# Side-chain swaps in a minibinder for an Azohydromonas acyltransferase

The target is the PEP-CTERM/exosortase system-associated acyltransferase from Azohydromonas.

Target sequence: MENNTLIDRFTRHFDLLPARDAASRREVLRLRHAVYCEELGYEPVTPSGLEQDEFDAHSSFALLRHRASGRTAGCVRLIRHPGHEGWRFPFERACGERLHPDYMDPAHRAGASEVSRLAVHQDFRRRRGEHDTPVGSGAPVSDISDRQYPLIAMGLFLAATALILNHGSEQSFVMVEPRLSRLLGSCGLNYTPVGELVEHHGLRGPYRTQRAEMLQYLRPESRALLEHLRDVLR

Starting binder sequence: MDEEIRDLFYDLIEYLLRMFSEGGAGPDDAKEFVDEFLFDKESMKKVLDDMEELLDEVEDTEEDKEEIKELREKIKKLREILSE

In silico complex, binder last:
């Protein structure tokens, strides 16, 4: 049997964990601070070194841990509707009247969710393969044994999908750049635009996935990894 | 997969990855996406359709107009190859 299945390649370097206890949730918030506050400047730096908001109280988290170093490499958040009348998701507040009139099936509002805060620490992001690497920069980037961080983004996309499915959402939403929505589609994760683009740290728009369509195009290998992550994140 | 086809798809997928703005997350290797997800003509055609829709959507706001033109030329070439 080959040791290069999608699951093998991902789990060789990383574990996905639910972040349920105070310590692991703090790891997520610290990572969000490193990325959103310190690297990108999208949010203000805080004295606590934690990036958090009001939606965290109604959220589930997945945490990506780098096995060799024990470091927190990435995370993703699923905001669940808290059941309060009149409560709005972040994407609803950001888009307002730019949402399509039928963006959400009202029968499924109470069980809806929004994926956000998908982040990877800059130390775990690599440049594009050898086409971007200057000649003479040292070890060849194209050497598969030198790639320490394969499939981080795919693992986090599937972790988000696992959180959605484990929650039982019939509809889930993202607020992302159009390029990311297309990348998700190329991975077999179908998202449909449900509003106009808005300016928010670049051009972003609201997209929806529905349970009936969520896995329609997912390859068998990706589905196997997804089912693994569903078990891990249960 | 033919190396020419692979290289053209790498460029398209790399463009998608560069606009990956969720907290600075971005995979380092477009080759992994191509190898894992572009395994037959139907999946390749879907990516080309999605890319054309994306380019139509962002063309007016994208600053690098020459890059958009180059990406459309790569899509056209891939469609020609795949139609054979």
């Amino acid at each position: 049997m080959e040791n290069n299945t999608l699951i093998d390649r991902f789990t060789r370097h990383f574990d996905l964990l639910p972040a349920r206890d105070a310590a692991s949730r703090r790891e997520v918030l610290r990572l969000r601070h490193a990325v959103y506050c310190e690297e990108l400047g999208y949010e203000p730096v805080t004295p606590s070194g934690l990036e958090q908001d009001e939606f965290d109280a109604h959220s589930s988290f997945a945490l990506l841990r780098h096995r060799a170093s024990g470091r927190t490499a990435g995370c993703v958040r699923l905001i669940r509707h808290p059941g309060h009348e009149g409560w709005r998701f972040p994407f609803e507040r950001a888009c307002g009247e730019r949402l399509h009139p039928d963006y959400m099936d009202p029968a499924h509002r109470a069980g809806a969710s929004e994926v956000s805060r998908l982040a990877v620490h800059q130390d775990f992001r690599r440049r594009r393969g050898e086409h971007d690497t200057p000649v003479g920069s040292g070890a060849p980037v194209s050497d598969i044994s030198d790639r320490q961080y394969p499939l981080i983004a795919m693992g986090l996309f599937l972790a988000a999908t696992a959180l959605i499915l484990n929650h039982g959402s019939e509809q889930s939403f993202v607020m992302v750049e159009p390029r990311l929505s297309r990348l998700l589609g190329s991975c077999g994760l179908n998202y449909t635009p449900v509003g106009e683009l808005v300016e928010h740290h670049g051009l972003r728009g609201p997209y929806r996935t529905q349970r009936a369509e969520m896995l329609q195009y997912l390859r068998p290998e990706s589905r196997a990894l997804l089912e693994h992550l569903r078990d891990v994140l249960r | 997969m033919d190396e020419e086809i692979r290289d053209l798809f790498y460029d398209l997928i790399e463009y998608l990855l560069r606009m990956f703005s969720e907290g600075g997350a971005g995979p380092d290797d477009a080759k992994e996406f191509v190898d894992e997800f572009l395994f037959d003509k139907e999946s390749m055609k879907k990516v080309l359709d999605d890319m054309e829709e994306l380019l139509d959507e962002v063309e007016d706001t994208e600053e690098d107009k020459e890059e958009i033109k180059e990406l459309r030329e790569k899509i056209k070439k891939l469609r020609e190859i795949l139609s054979e």

Nothing here is measured: all structures and effects on binding are computed predictions.

## Helix 3 and the loop after helix 1

Binder T61, in helix 3, rests against target L203. I need a binder at least as good as the starting design, our first baseline. Does T61Y clear that bar?

Prediction: Yes, and it far surpasses it. Y61 keeps target L203 and also reaches L197, so the broad aromatic ring probably covers this hydrophobic patch better than threonine can. T61Y joins the baseline.

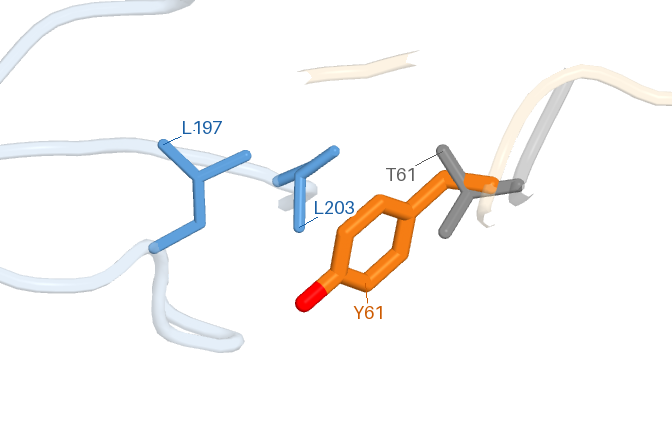
T61Y beside target L197 and L203, with the old side chain in gray, the new one in orange and target residues in blue. In every panel, a dashed line is a polar contact in that particular model; a bond that most other predictions lack is treated as absent in the text.

Binder G24, in the loop, grazes target R126, R127 and R128. Is G24S a gain or a loss for binding?

Prediction: Seemingly neither. S24 brushes the same arginines and target R125, apparently without finding a firm partner for its hydroxyl. The baseline keeps G24.

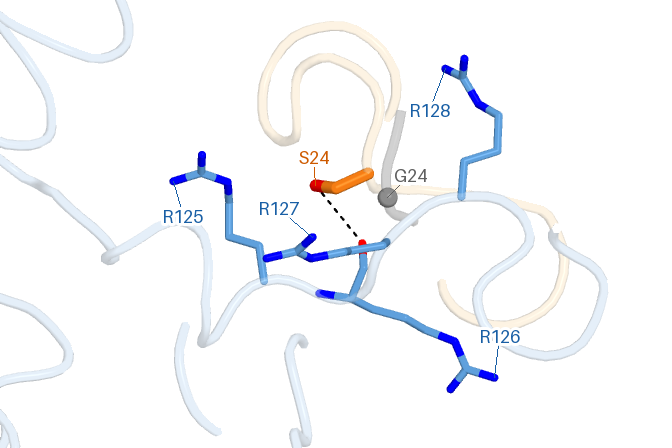
G24S with target R125, R126, R127 and R128.

Binder E57, in helix 3, forms a salt bridge with target R182, lies against L197 and Y207, and hydrogen-bonds to Y207. What is the expected affinity change for E57L?

Prediction: A large decrease. L57 touches target P178 and L197, but both polar bonds disappear, and binder Y61 loses target L197. Hydrophobic contact seems a poor substitute for the carboxylate, so E57 stays.

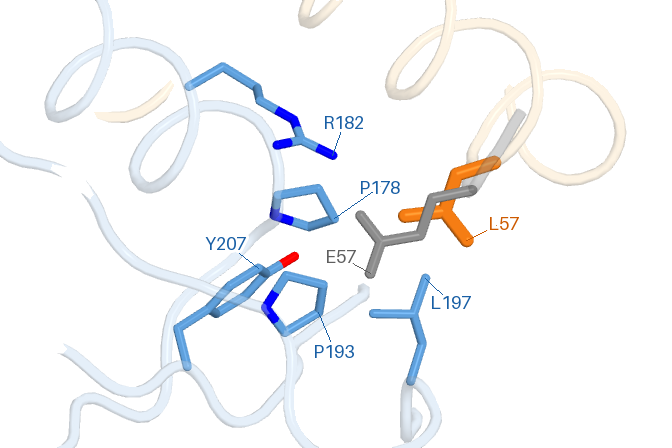
E57L with target P178, R182, L197 and Y207.

True or false: E57W, replacing that same partner of target R182 and Y207, would cost the binder some binding.

Prediction: True, a great deal is lost. The variant cannot be placed reliably, so its contacts are unknown. As with leucine, losing the acid is a plausible cause, perhaps compounded by bulk.

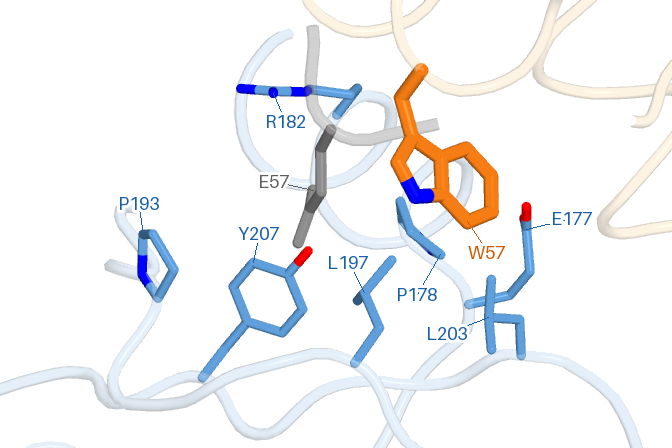
E57W with target residues including R182, L197 and Y207.

Binder L54, in helix 3, nestles against target P178, R179 and R182. Is the L54F variant at least as good as the baseline?

Prediction: No, it falls far short. No trustworthy binding arrangement emerges. Both side chains are hydrophobic, so the trouble may be fitting a rigid ring into a space that suits leucine.

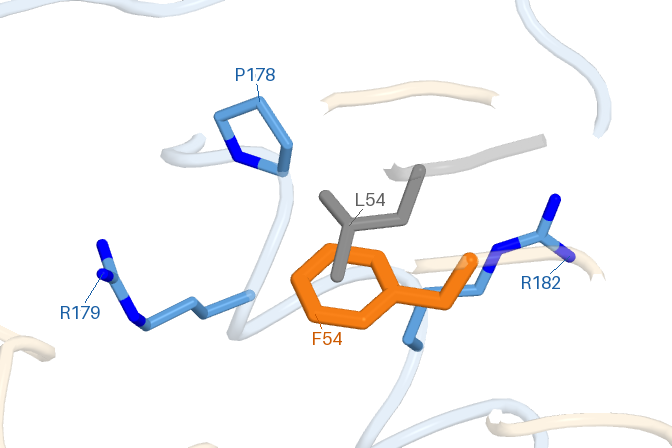
L54F with target P178, R179 and R182.

## Contacts across the helices

In helix 3, binder E42 has no consistent target partner, while K46 hydrogen-bonds to target N190. Would you call E42N+K46T a gain or a loss?

Prediction: Seemingly a large loss. Neither new residue holds a target contact. Threonine may be too short to reach N190, and both replacements are less favorable in helices, but their effects cannot be separated. Neither is kept.

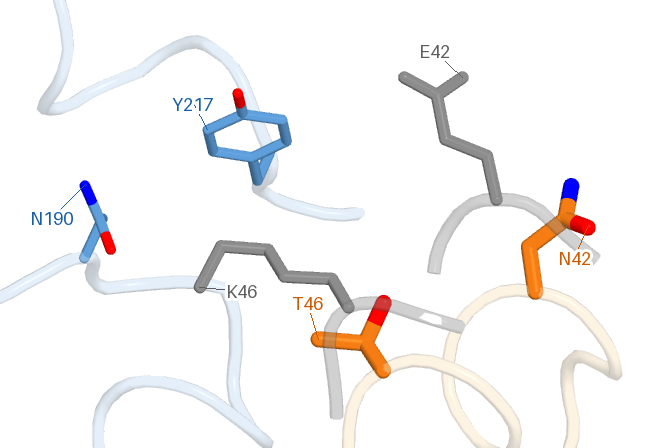
E42N+K46T with target N190 and Y217.

Binder E32, in helix 2, leans on target P150. How is affinity expected to change with E32A?

Prediction: It decreases. A32 only skims target R9 and L151, and binder F20 loses its contact with target Y149. Alanine probably lacks the reach to support this part of the interface.

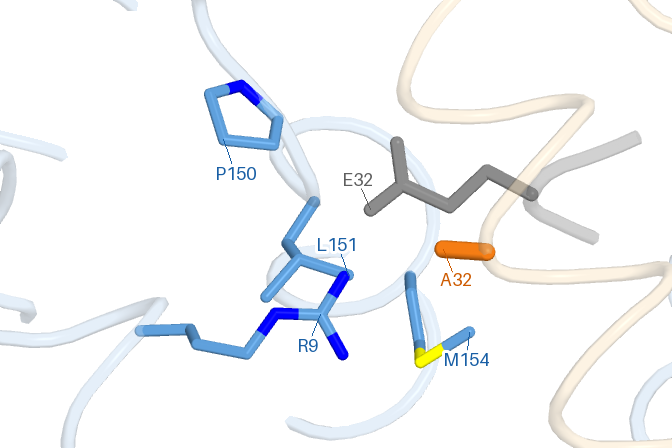
E32A with target R9, P150, L151 and M154.

In helix 3, binder E53 forms a salt bridge with target R182, and its neighbor L54 sits against target P178, R179 and R182. True or false: E53W+L54Q would weaken binding.

Prediction: True, and severely. The variant's placement is too uncertain to describe. Removing a charge pair while making a packing residue polar could undermine the fit around R182, though neither swap can be blamed alone.

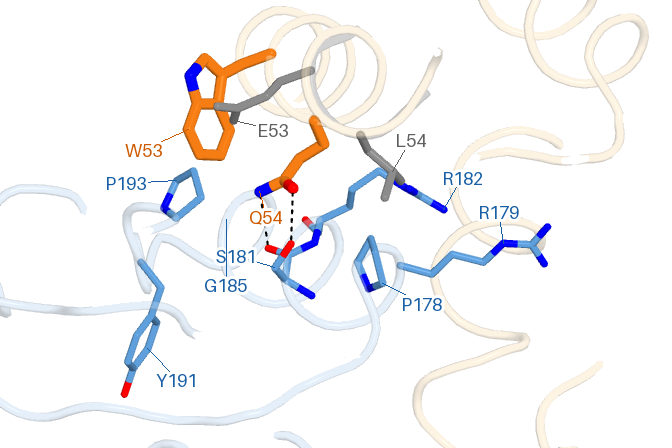
E53W+L54Q with target residues including P178, R179 and R182.

Binder Y15, in helix 1, lies along target R179 and hydrogen-bonds to it. I need to match the baseline or beat it. Does Y15W manage that?

Prediction: No, it misses by a wide margin. W15 still lies against R179, now with a hydrogen bond involving the backbone. The missing hydroxyl or larger ring may matter, but such similar contacts do not explain so large a drop.

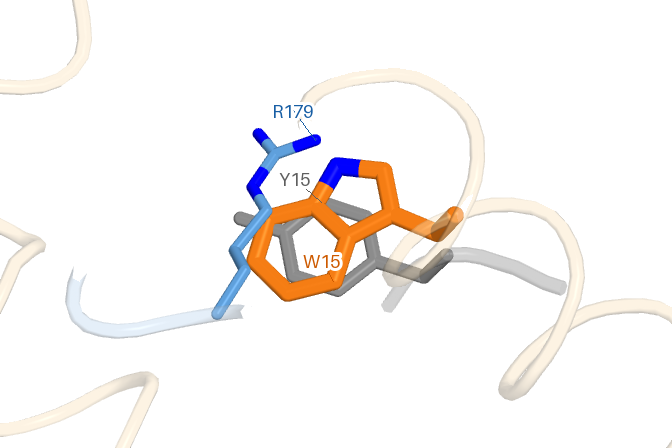
Y15W with target R179.

## The loop and its flanking helices

Binder G23, in the loop, shares a backbone-to-backbone hydrogen bond with target R128. In your view, does G23D help or hurt binding?

Prediction: Seemingly a wash. D23 gives up that bond and only brushes target R127. The bond appears dispensable, and an acid near arginines does not guarantee a salt bridge. G23 stays.

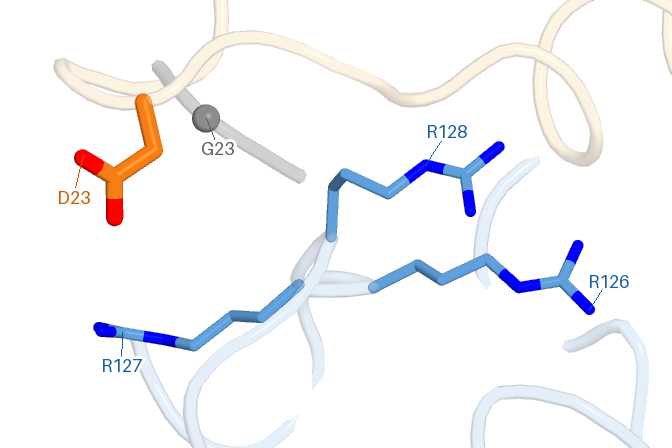
G23D with target R126, R127 and R128.

Binder E22, also in the loop, has no lasting target contact in the baseline. What affinity change is expected for E22D?

Prediction: None to speak of. D22 likewise finds no partner, so shortening an unengaged acid probably changes little. The swap is not carried forward.

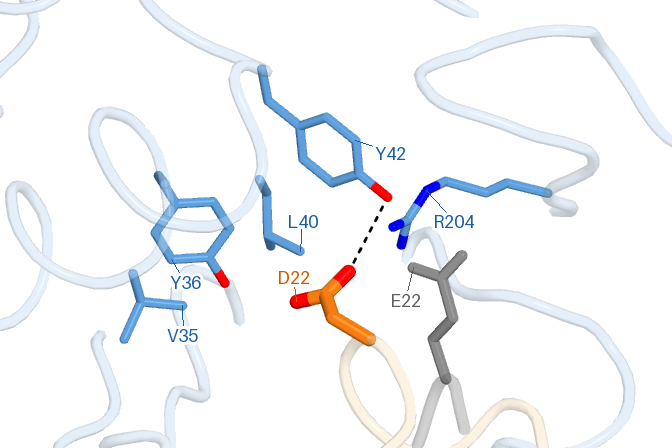
E22D, with the old binder overlaid on the new pose, near target Y36, Y42 and R204.

Binder E32 still rests on target P150. True or false: E32D would sacrifice some binding.

Prediction: True, binding is lost. Yet D32 forms a salt bridge with target R147, touches P150 and L151, and hydrogen-bonds to the L151 backbone. Meanwhile the binder shifts, separating its F20 from target Y149 and its Y61 from target L197. Those losses may outweigh the local gains. Together with E32A, this suggests that glutamate's length matters.

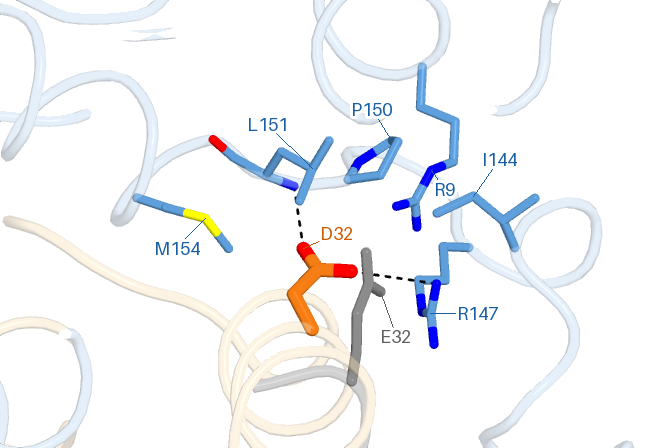
E32D with target residues including R147, P150 and L151.

Binder G23 retains its backbone bond to target R128 in the baseline. Does G23A meet the baseline's standard?

Prediction: Yes, it matches it. A23 makes only glancing contact with target R125. As with G23D, the lost bond seems to count for little, and the baseline is unchanged.

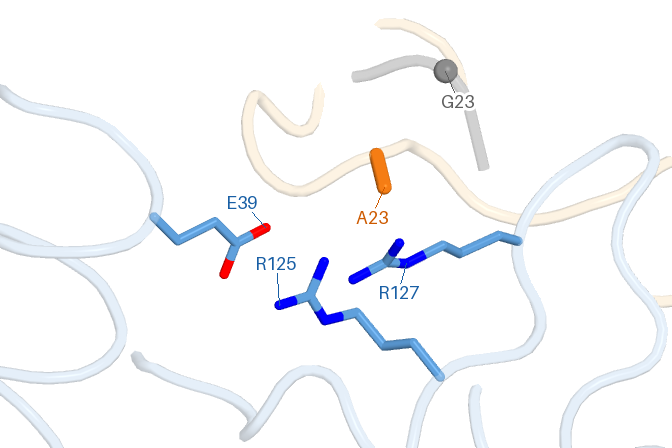
G23A, with the old binder overlaid on the new pose, near target E39, R125 and R127.

Binder I13, in helix 1, makes no regular target contact, while F37, in helix 2, presses on target M154. Is I13S+F37L a gain or a loss?

Prediction: Seemingly a heavy loss. S13 remains unengaged and L37 still meets target M154, but binder M19 loses target E177, and binder F20 loses target Y149 and L180. Smaller side chains might loosen the packing that positions the loop, though neither swap is tested alone.

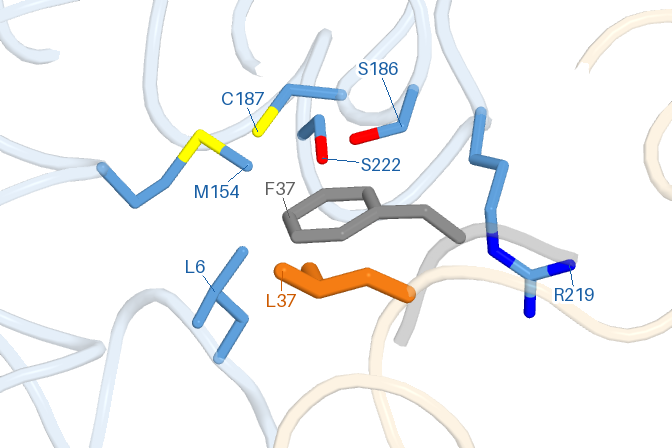
F37L with target residues including L6, M154 and R219.

Binder S21, in the loop, lightly touches target R125. What is the expected affinity change for S21E?

Prediction: An increase. E21 itself has no stable partner. The binder shifts, bringing its E42 against target Y217, while its M19 and F20 lose target E177 and L180, respectively. Negative charge may suit this arginine-rich region, but the contacts offer no clear explanation. S21E joins T61Y in the baseline.

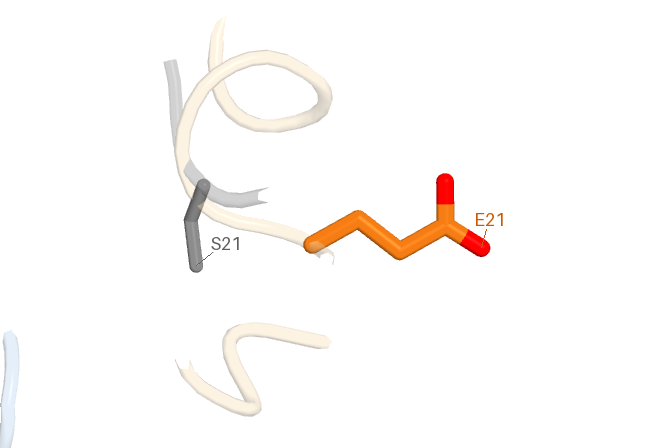
S21E, with the old binder overlaid on the new pose and no target residue near enough to draw.

Binder M19, at the end of helix 1, contacts target L180, while loop residue E22 has no steady partner. True or false: M19G+E22N would cost some binding.

Prediction: False; it gains binding. The binder repositions, and G19 just skims target E177, R179 and L180. N22 lies against target Y36 and A119, hydrogen-bonds to Y36 and the L118 backbone, and pairs its own backbone with that of V120.

Elsewhere, binder E14 gains a salt bridge with target R128 and binder L17 meets target Y149, although binder R18 comes near the like-charged R128. Binder E42 and E53 lose target Y217 and P193, respectively. Glycine may let the loop turn so that the neutral amide finds its partners, but the credit belongs to the pair. Both swaps enter the baseline.

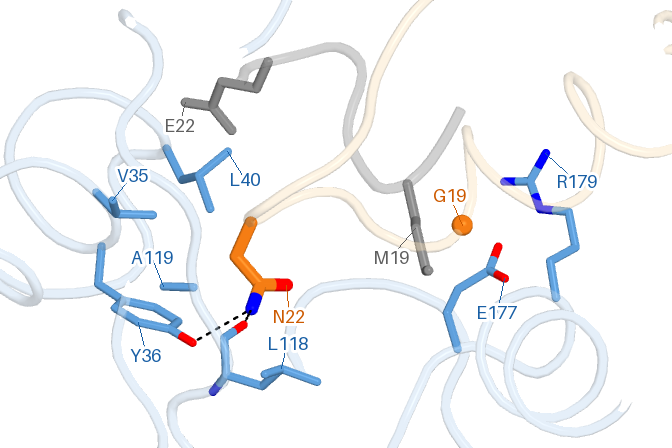
M19G+E22N, with the old binder overlaid on the new pose, near target Y36, L118, A119, E177 and R179.

## Helix 1 against the target helix

Binder L16, in helix 1, fits against target R179, R182 and L183. I need a variant no worse than the updated baseline. Does L16F qualify?

Prediction: No, it falls far below it. F16 keeps target R182 and L183 but loses R179. Binder F20 gains target A153, and binder D50 hydrogen-bonds to target S186. However, binder L17 leaves target Y149, and binder E21 and N22 lose hydrogen bonds to target Y42 and Y36. The bulky ring probably disturbs how the loop sits. L16 stays.

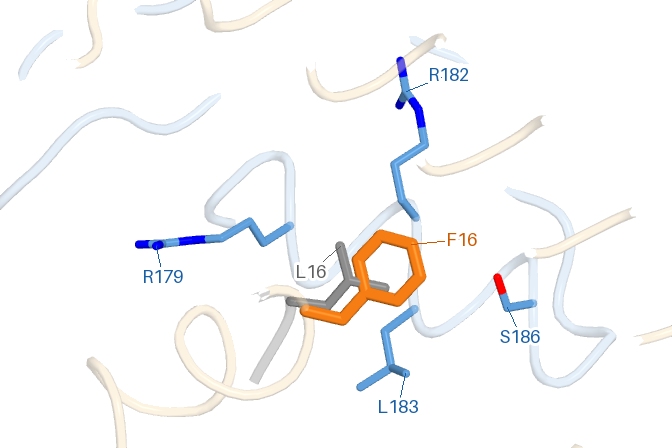
L16F with target R179, R182, L183 and S186.

Binder L16 has those same target neighbors, R179, R182 and L183. Binder K46, in helix 3, now touches target Y217 and hydrogen-bonds to the G185 backbone. Would you judge L16Q+K46V a gain or a loss?

Prediction: Seemingly neither. Q16 contacts target R182 and L183 and hydrogen-bonds to S186, while V46 grazes G185 and S186. Binder F20, D40 and D50 gain contacts with target A153, R219 and S186, respectively, while binder E14, G23 and G26 lose bonds to target R128, Y149 and R126. Flexible glutamine may fit where a ring cannot, though the swaps could also offset each other. Neither is kept.

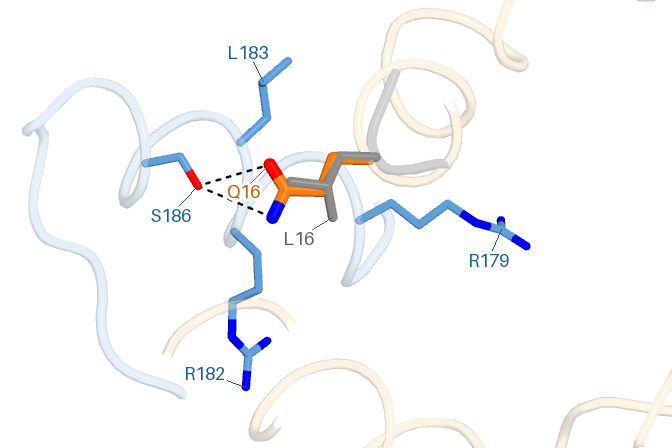
L16Q with target R179, R182, L183 and S186.

## The whole interface

The best design overall carries M19G+S21E+E22N+T61Y. It is predicted to bind far better than the start, with a confidently modelled interface.

Final binder sequence: MDEEIRDLFYDLIEYLLRGFENGGAGPDDAKEFVDEFLFDKESMKKVLDDMEELLDEVEDYEEDKEEIKELREKIKKLREILSE

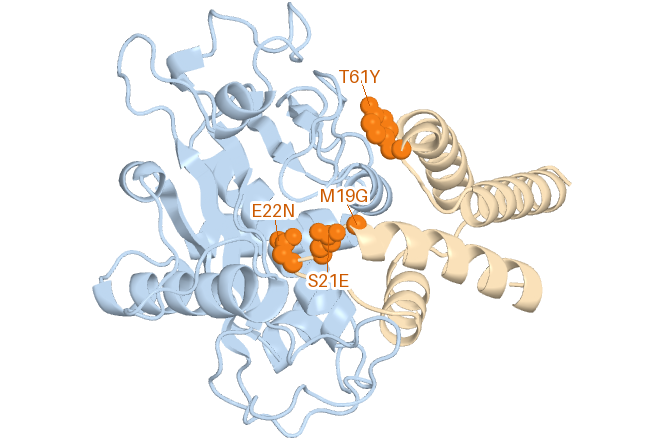
The final complex, with the target in pale blue, the binder in pale orange and side chains that differ from the start as orange spheres.

In binder helix 3, the predictions favor tyrosine at 61 to cover target L197 and L203, glutamate at 57 to engage target R182 and Y207, and leucine at 54 against target P178, R179 and R182. In helix 1, they favor Y15 beside target R179 and leucine at 16, where glutamine is tolerated together with K46V. In helix 2, glutamate is preferred at 32. Binder F20, F33 and F37 supply further hydrophobic contact, though none is tested alone.

Around the binder's loop, the predictions favor an acid at 21, which hydrogen-bonds to target Y42 in the final complex, and glycine at 19 paired with asparagine at 22. The small replacements tried at 23 and 24 make little difference.

The predictions argue against bulkier aromatics at binder positions 15, 16 and 54, hydrophobic replacements at 57, and shorter side chains at 32, as well as the pairs I13S+F37L, E42N+K46T and E53W+L54Q. They favor weighing each swap across the whole interface, since a new local bond can come with losses elsewhere.